# Mutating an antibody Fv against ferredoxin

The target is ferredoxin: MGKYKLEHDRPNCIGCGACAAVCPEFWEMVEDGKSDIKGAPTRSDHWQEAEFDEKDFEGNKEAADACPVNVIHITNKETGEKVI

The starting Fv, with VH and VL each numbered sequentially: VH: DVQLQESGPSLVKPSQTLSLTCSVTGDTIGTHAWSWIRKFPGNRLEYMGYVTAKDRTNYNPSLKSRISITRDTSKNQYYLDLNSVTTEDTATYYCANGPLDYWGQGTLVTVSA VL: DIVLTQSPATLSVTPGNSVSLSCRASQSIIIVLHWYQQKSHESPRLLIKYASQSMSGIPSRFRGRGRGTRFRLSINSVETEDFGMYFCQQSFRGSFTFGGGTKLEIK

Computed backbone of the complex, before any changes:
Amino acid sequence: MGKYKLEHDRPNCIGCGACAAVCPEFWEMVEDGKSDIKGAPTRSDHWQEAEFDEKDFEGNKEAADACPVNVIHITNKETGEKVI
Amino acid sequence: DVQLQESGPSLVKPSQTLSLTCSVTGDTIGTHAWSWIRKFPGNRLEYMGYVTAKDRTNYNPSLKSRISITRDTSKNQYYLDLNSVTTEDTATYYCANGPLDYWGQGTLVTVSA
Amino acid sequence: DIVLTQSPATLSVTPGNSVSLSCRASQSIIIVLHWYQQKSHESPRLLIKYASQSMSGIPSRFRGRGRGTRFRLSINSVETEDFGMYFCQQSFRGSFTFGGGTKLEIK
Repeated sequence: MGKYKLEHDRPNCIGCGACAAVCPEFWEMVEDGKSDIKGAPTRSDHWQEAEFDEKDFEGNKEAADACPVNVIHITNKETGEKVI
Repeated sequence: DVQLQESGPSLVKPSQTLSLTCSVTGDTIGTHAWSWIRKFPGNRLEYMGYVTAKDRTNYNPSLKSRISITRDTSKNQYYLDLNSVTTEDTATYYCANGPLDYWGQGTLVTVSA
Repeated sequence: DIVLTQSPATLSVTPGNSVSLSCRASQSIIIVLHWYQQKSHESPRLLIKYASQSMSGIPSRFRGRGRGTRFRLSINSVETEDFGMYFCQQSFRGSFTFGGGTKLEIK
């Protein structure tokens, strides 16, 4: 169980490729022109959700910061803090 | 091939609303985001804003009180409305896809009495 | 606002020589920096995205590098078709800004 929750508001993704460029270990561009969190299940609201540990924090934080539409969110599951 | 073409008036009087249309061919606008950019005399580029497939907008703060970007998916067009223009709004206006990979040809709009 | 400062404003070069164009950001933008070319009477053309990723069809003589606040576009062995304006642009956290441009002209 990872320390952080990673969420992607995929319906609002514009396909810029920022997240995949910054953090290719977690993010990839797919055929509809949007990005996916690799291997993440899709929720009923069409968001994607995954978990990650501290070693991947910098990469995923940079992916979220690089997003021009701010559709990537990170929550610290231990503290409840919404990092972004 | 996706192509974007700006259309609208080339001359607008101060205090009026500048209204431009971007017509998109080679793809449908309903699943993508779309942007407006302008280039002033002297080669300065300014990002104006975008609209997403879910009608989310994000506007340049300097324009936020005057700008509206809307779309009509049935016509495959999206629009720029800029209210209360002054001569400082004279520029070449470009439409582009959301991430700015593809740009239209641009249309010069002069604001003059 | 994230300010992008491009230098030099004008760069005169003899075809066949190499040049390097600079773009400095007022704060770190990681690699979220893109380079455009605009020739007279044309729309901007995207050359490089995310600091170093060349777009399809862009000649290999164009290379981008940088991270954080300092970015460069290199053009090795400038050709006559390369003259025009070059702009950097960033989109970090939804803040979209352009640099002031560098005019590349024949010496």

All structures here are computed, so every binding effect is a prediction, not a measurement.

## 1. VL F92->Y

VL F92, in CDR-L3, rests against target D65. Its mutation to tyrosine is evaluated against the starting design, the first reference, and the predicted effect on binding is neutral. Tyrosine keeps the contact, and its added hydroxyl appears to offer nothing further.

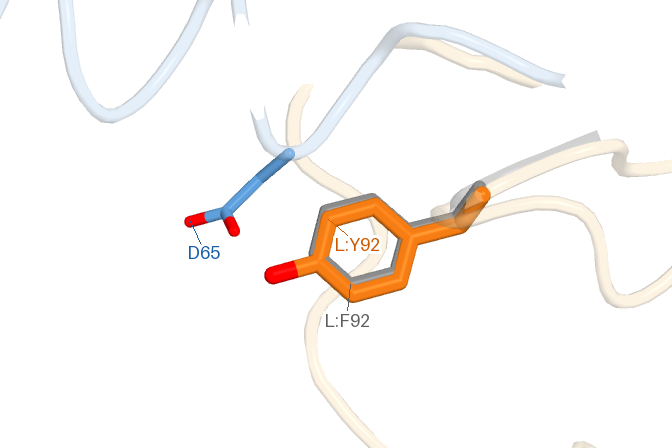
VL F92->Y beside target D65, with the old side chain gray, the new one orange and target residues blue. In every panel, a dashed line is a polar contact in that particular model; only those that persist from model to model count as bonds in the text.

## 2. VL V32->F + VL Y50->Q

VL V32 contacts target A66, while VL Y50 covers target C16, G17, A18 and A21 and hydrogen-bonds to the C16 and A18 backbone. Together, the mutations presumably make the binder far inferior to the reference. No reliable bound arrangement emerges. Phenylalanine may crowd A66, or glutamine may fit poorly, but their effects cannot be separated.

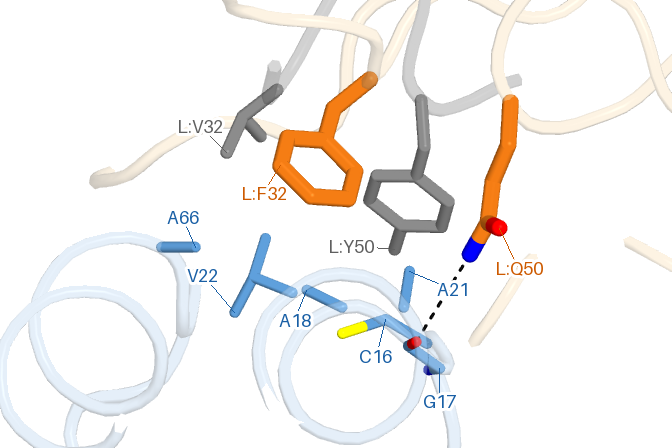
VL V32->F + VL Y50->Q with target C16, G17, A18, A21, V22 and A66.

## 3. VL R93->H

VL R93 meets target D65 through packing, a salt bridge and a backbone-to-backbone hydrogen bond, though it also lies near the like-charged target K61. With histidine, the binder is predicted to grip worse. Its placement becomes uncertain, perhaps because a short, mostly uncharged ring cannot replace a long, flexible cation beside D65.

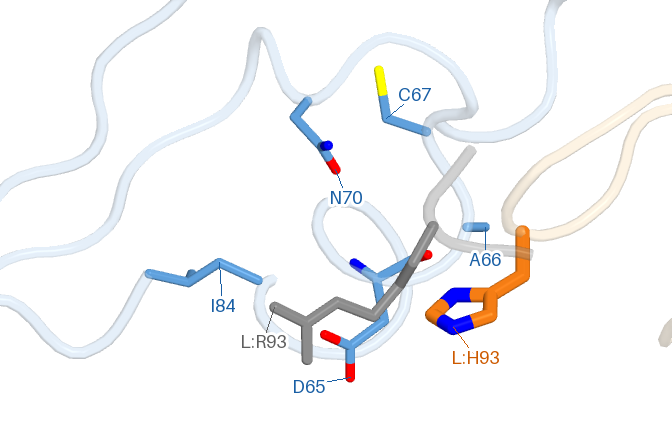
VL R93->H with target D65, A66, C67, N70 and I84.

## 4. VL I30->V

VL I30, in CDR-L1, lies against target E62. Predicted binding by the valine variant trails that of the reference. The model cannot settle on a pose, which suggests that even one carbon's worth of packing matters here.

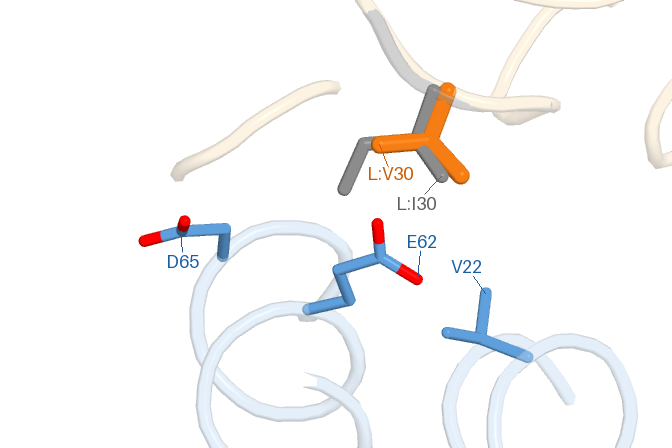
VL I30->V with target V22, E62 and D65.

## 5. VH G30->N

VH G30, in CDR-H1, has no consistent contact with the target. For asparagine, the predicted call is favorable, and this variant becomes the reference.

Asparagine makes no consistent contact either. Elsewhere, VH Y50 gains a hydrogen bond to the target P68 backbone, and VH P99 loses touch with target C16. Replacing a flexible glycine may reshape the loop, but local contacts do not explain the gain.

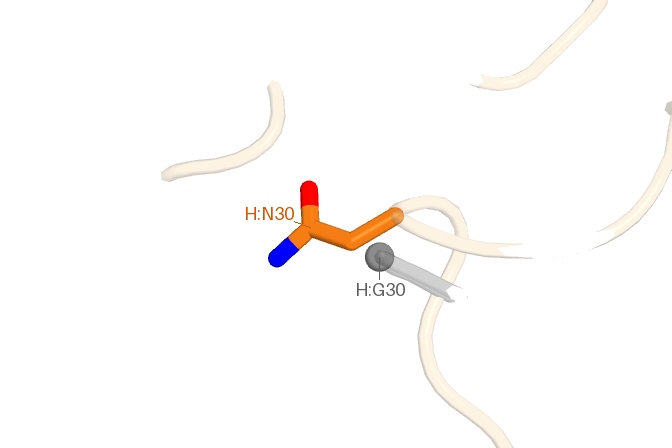
VH G30->N, with no target residue near enough to draw.

## 6. VH N58->S + VL F92->P

VH N58 only grazes target P68, and VL F92 contacts target D65. This pair presumably leaves binding inferior to that of the reference. The complex is too uncertain to yield contacts. Proline could distort CDR-L3 next to VL R93, although the serine may also contribute.

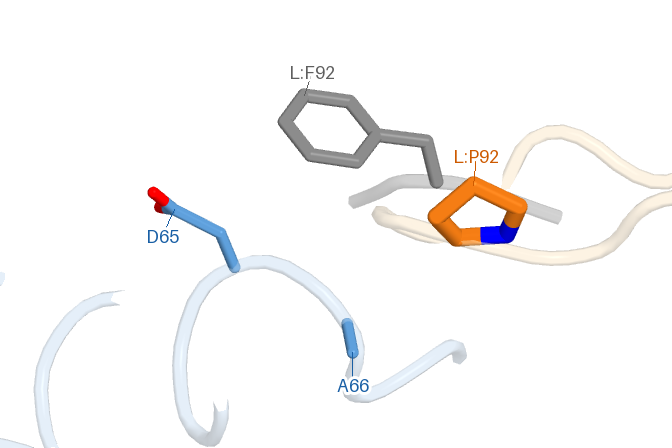
VL F92->P with target D65 and A66.

## 7. VL I30->L + VL F96->Y

VL I30 contacts target E62, and VL F96 sits against target P68. With both mutations, the binder is expected to grip worse.

Both contacts survive, and the tyrosine hydrogen-bonds to the P68 backbone. VH T52 gains a hydrogen bond to target N12, and VH R56 a salt bridge with target D9. However, VH Y50 loses its bond to P68, and VL Y50 leaves target A21. The new polar contacts apparently fail to offset a shifted fit, for which either mutation could be responsible.

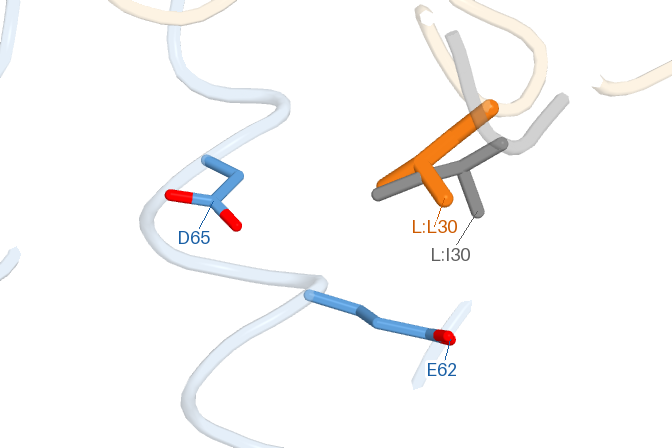
VL I30->L with target E62 and D65.

## 8. VL I30->H

Histidine replaces the isoleucine that meets target E62. Computed binding falls far behind that of the reference, and no dependable pose is found. Although histidine could in principle pair with glutamate, the site seems to prefer isoleucine's branched, nonpolar shape.

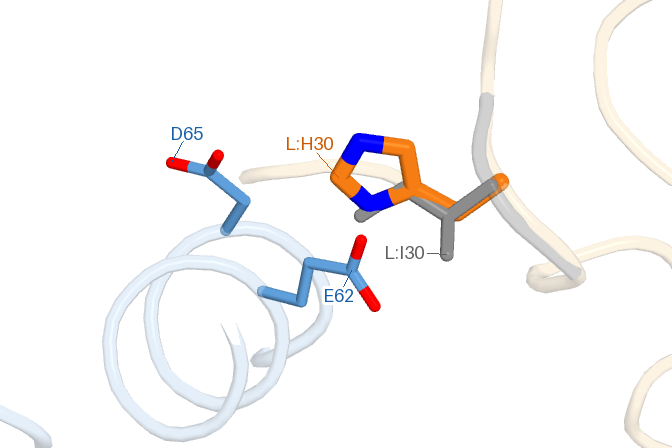
VL I30->H with target E62 and D65.

## 9. VL S91->A

VL S91 makes only glancing contact with target A66 and P68. The predicted effect of alanine on binding is unfavorable. The same faint contacts remain, so they do not explain the loss. The serine hydroxyl may help support the binder's own loop.

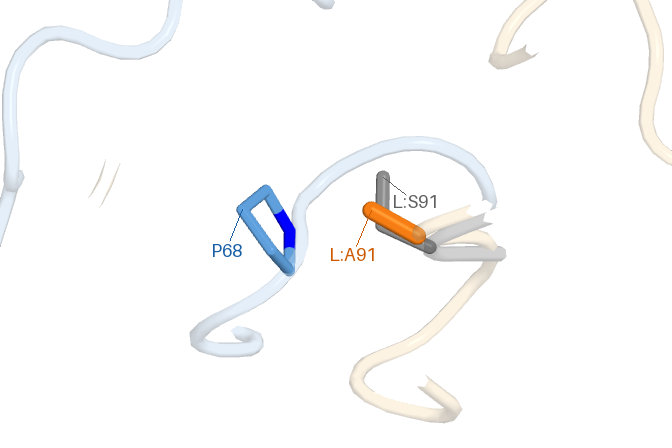
VL S91->A beside target P68.

## 10. VH K54->E + VH R56->L

In CDR-H2, VH K54 brushes target P11 and N12, while VH R56 contacts N12 and hydrogen-bonds to the target V69 backbone. The mutations presumably leave binding on par with the reference, which is retained.

Glutamate settles more closely against P11 and N12, whereas leucine hardly reaches N12 and V69 and loses the hydrogen bond. The changes may cancel, or this edge may simply need little positive charge.

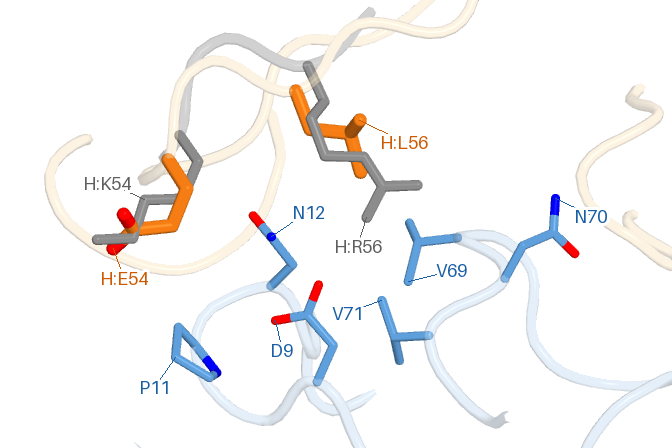
VH K54->E + VH R56->L with target D9, P11, N12, V69, N70 and V71.

## 11. VL F96->R

The VL F96 ring lies against target P68. With arginine, the binder is predicted to grip far worse, and it finds no well-defined position. Aromatic rings stack well on proline, whereas burying a charge on this nonpolar patch is probably costly.

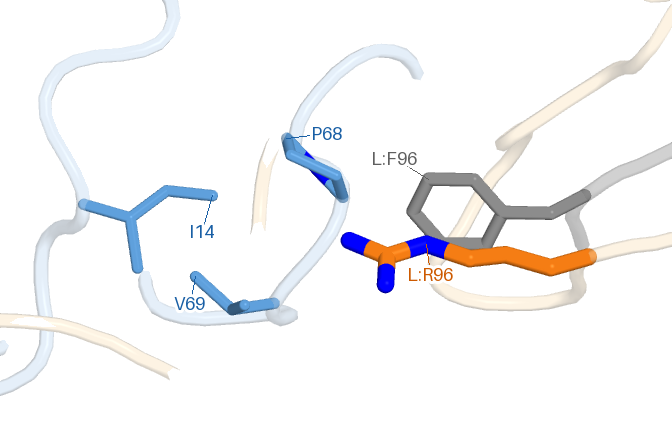
VL F96->R with target I14, P68 and V69.

## 12. VL Y50->D + VL R93->K

VL Y50 spans target G17, A18 and A21 and bonds to the C16 and A18 backbone, while VL R93 forms a salt bridge with target D65. Modeled binding by this variant resembles that of the reference, and neither mutation is kept.

Aspartate touches only A18. Lysine loses the salt bridge but keeps the packing and backbone bond with D65, and shows a backbone hydrogen bond with target N70. VL K49 now bonds to the C16 backbone, VH P99 replaces VH A33 against target I14, and VH R56 stops packing against target N12. Rearrangement may compensate for the losses, so neither original side chain appears indispensable.

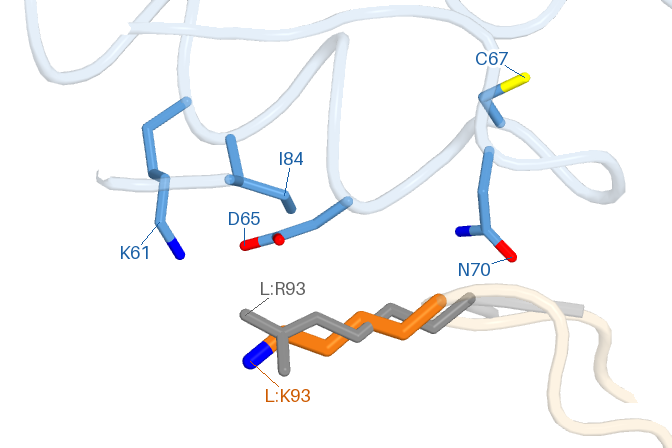
VL R93->K with target K61, D65, C67, N70 and I84.

## 13. VL F92->I

Isoleucine replaces the ring beside target D65. The predicted effect on binding is neutral, and phenylalanine stays. Isoleucine makes the same contact, suggesting that nonpolar bulk suffices without aromaticity.

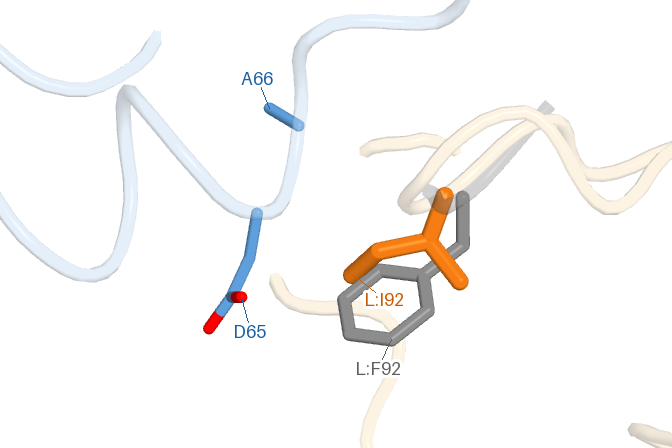
VL F92->I with target D65 and A66.

## 14. VH Y50->R + VL F92->L

VH Y50 contacts target V69 and hydrogen-bonds to the target P68 backbone, while VL F92 meets target D65. The pair presumably makes the binder inferior to the reference. No trustworthy pose results. Since VL position 92 accepts tyrosine and isoleucine, a charge beside nonpolar V69 is the likelier cause, though it is not tested alone.

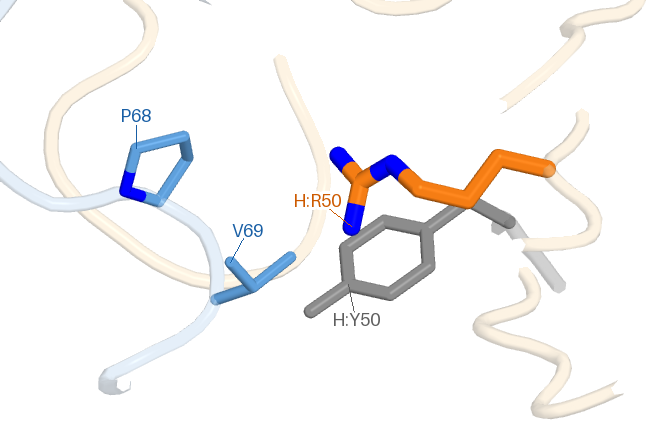
VH Y50->R with target P68 and V69.

## 15. VH G98->N

VH G98, in CDR-H3, makes no lasting contact with the target. With asparagine, the binder is predicted to grip better, and the mutation joins the reference. The new side chain reaches target I14, plausibly filling space that glycine leaves empty.

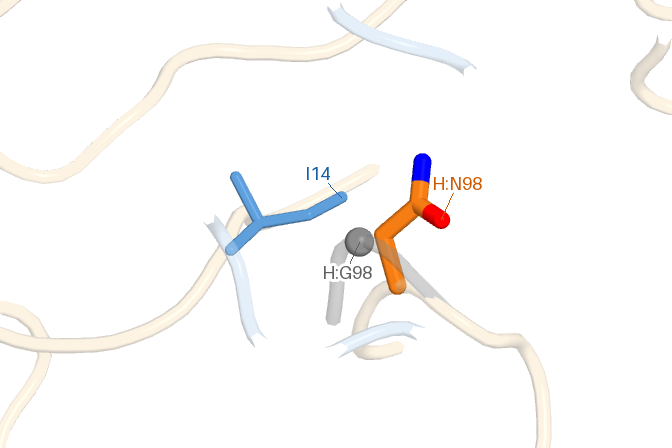
VH G98->N beside target I14.

## 16. VL I30->Y

Tyrosine takes the place of the isoleucine against target E62. Predicted binding trails that of the reference by a wide margin, with no credible pose. As with histidine, a ring seems ill suited to this spot, and valine's result suggests that smaller is no remedy.

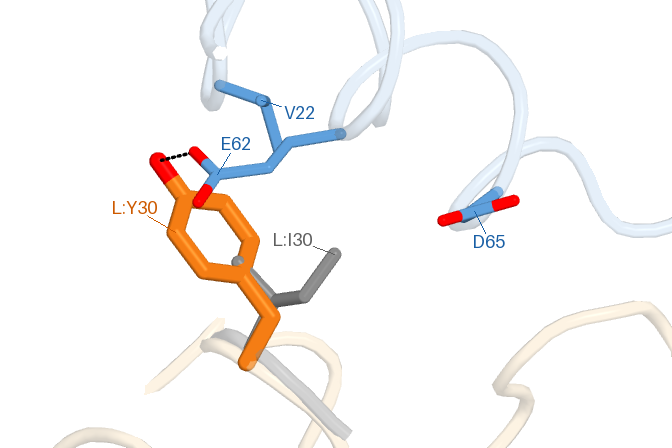
VL I30->Y with target V22, E62 and D65.

## 17. VH T31->I + VH N98->H

VH T31 has no regular target contact, and VH N98 touches target I14. The predicted effect of the pair is favorable, and both mutations are kept.

Isoleucine still makes no regular contact, but histidine spans target I14 and C16, and VH T52 also meets I14. VH R56 loses its hydrogen bond to the target V69 backbone, and VL R93 its backbone bond with target N70. Broader packing around I14 may outweigh these losses, although neither mutation can be credited alone.

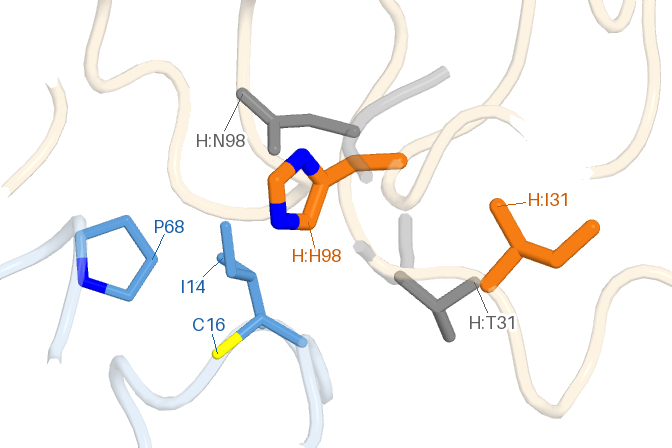
VH T31->I + VH N98->H with target I14, C16 and P68.

## The resulting design

The best design carries VH G30->N + VH T31->I + VH G98->H, with VL unchanged: VH: DVQLQESGPSLVKPSQTLSLTCSVTGDTINIHAWSWIRKFPGNRLEYMGYVTAKDRTNYNPSLKSRISITRDTSKNQYYLDLNSVTTEDTATYYCANHPLDYWGQGTLVTVSA VL: DIVLTQSPATLSVTPGNSVSLSCRASQSIIIVLHWYQQKSHESPRLLIKYASQSMSGIPSRFRGRGRGTRFRLSINSVETEDFGMYFCQQSFRGSFTFGGGTKLEIK

It is predicted to bind far better than the start, with moderate confidence in the modeled interface. In this final model, VH N30 contacts target G33, while VH H32 meets target I14 and K34 and hydrogen-bonds to the D32 backbone.

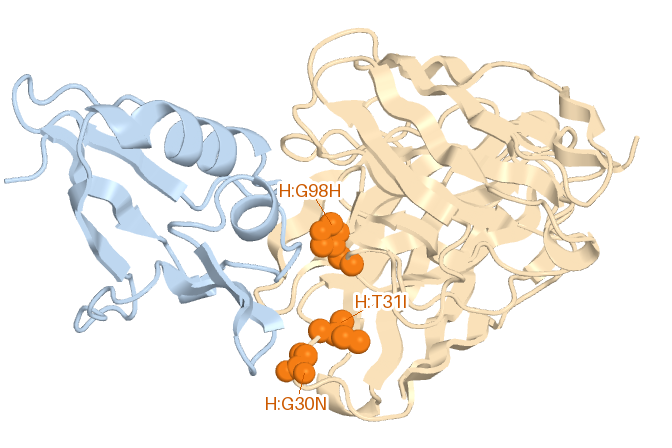
The final complex, with the target pale blue, the binder pale orange and side chains that differ from the start as orange spheres.

## What ferredoxin wants from a binder

The predictions favor close packing around target I14 and C16, with asparagine at VH 98 or, better, histidine accompanied by VH I31. They also favor asparagine over glycine at VH 30. Target P68 and V69 appear best served by aromatic side chains, VL F96 and VH Y50.

Along target E62, D65 and A66, the models favor isoleucine at VL 30, a bulky residue at VL 92 and a long cation at VL 93. VL V32 and the salt bridge from VL R67 to E62 persist there, and VL I31 covers target A21 and V22. VL Y50, VH K54 and VH R56 seem more negotiable, at least in paired mutations.

The predictions argue against rings or valine at VL 30, histidine at VL 93, alanine at VL 91 and arginine against the P68–V69 patch. Although this target is acidic, they reward fitted shape more consistently than added positive charge or extra hydrogen bonds.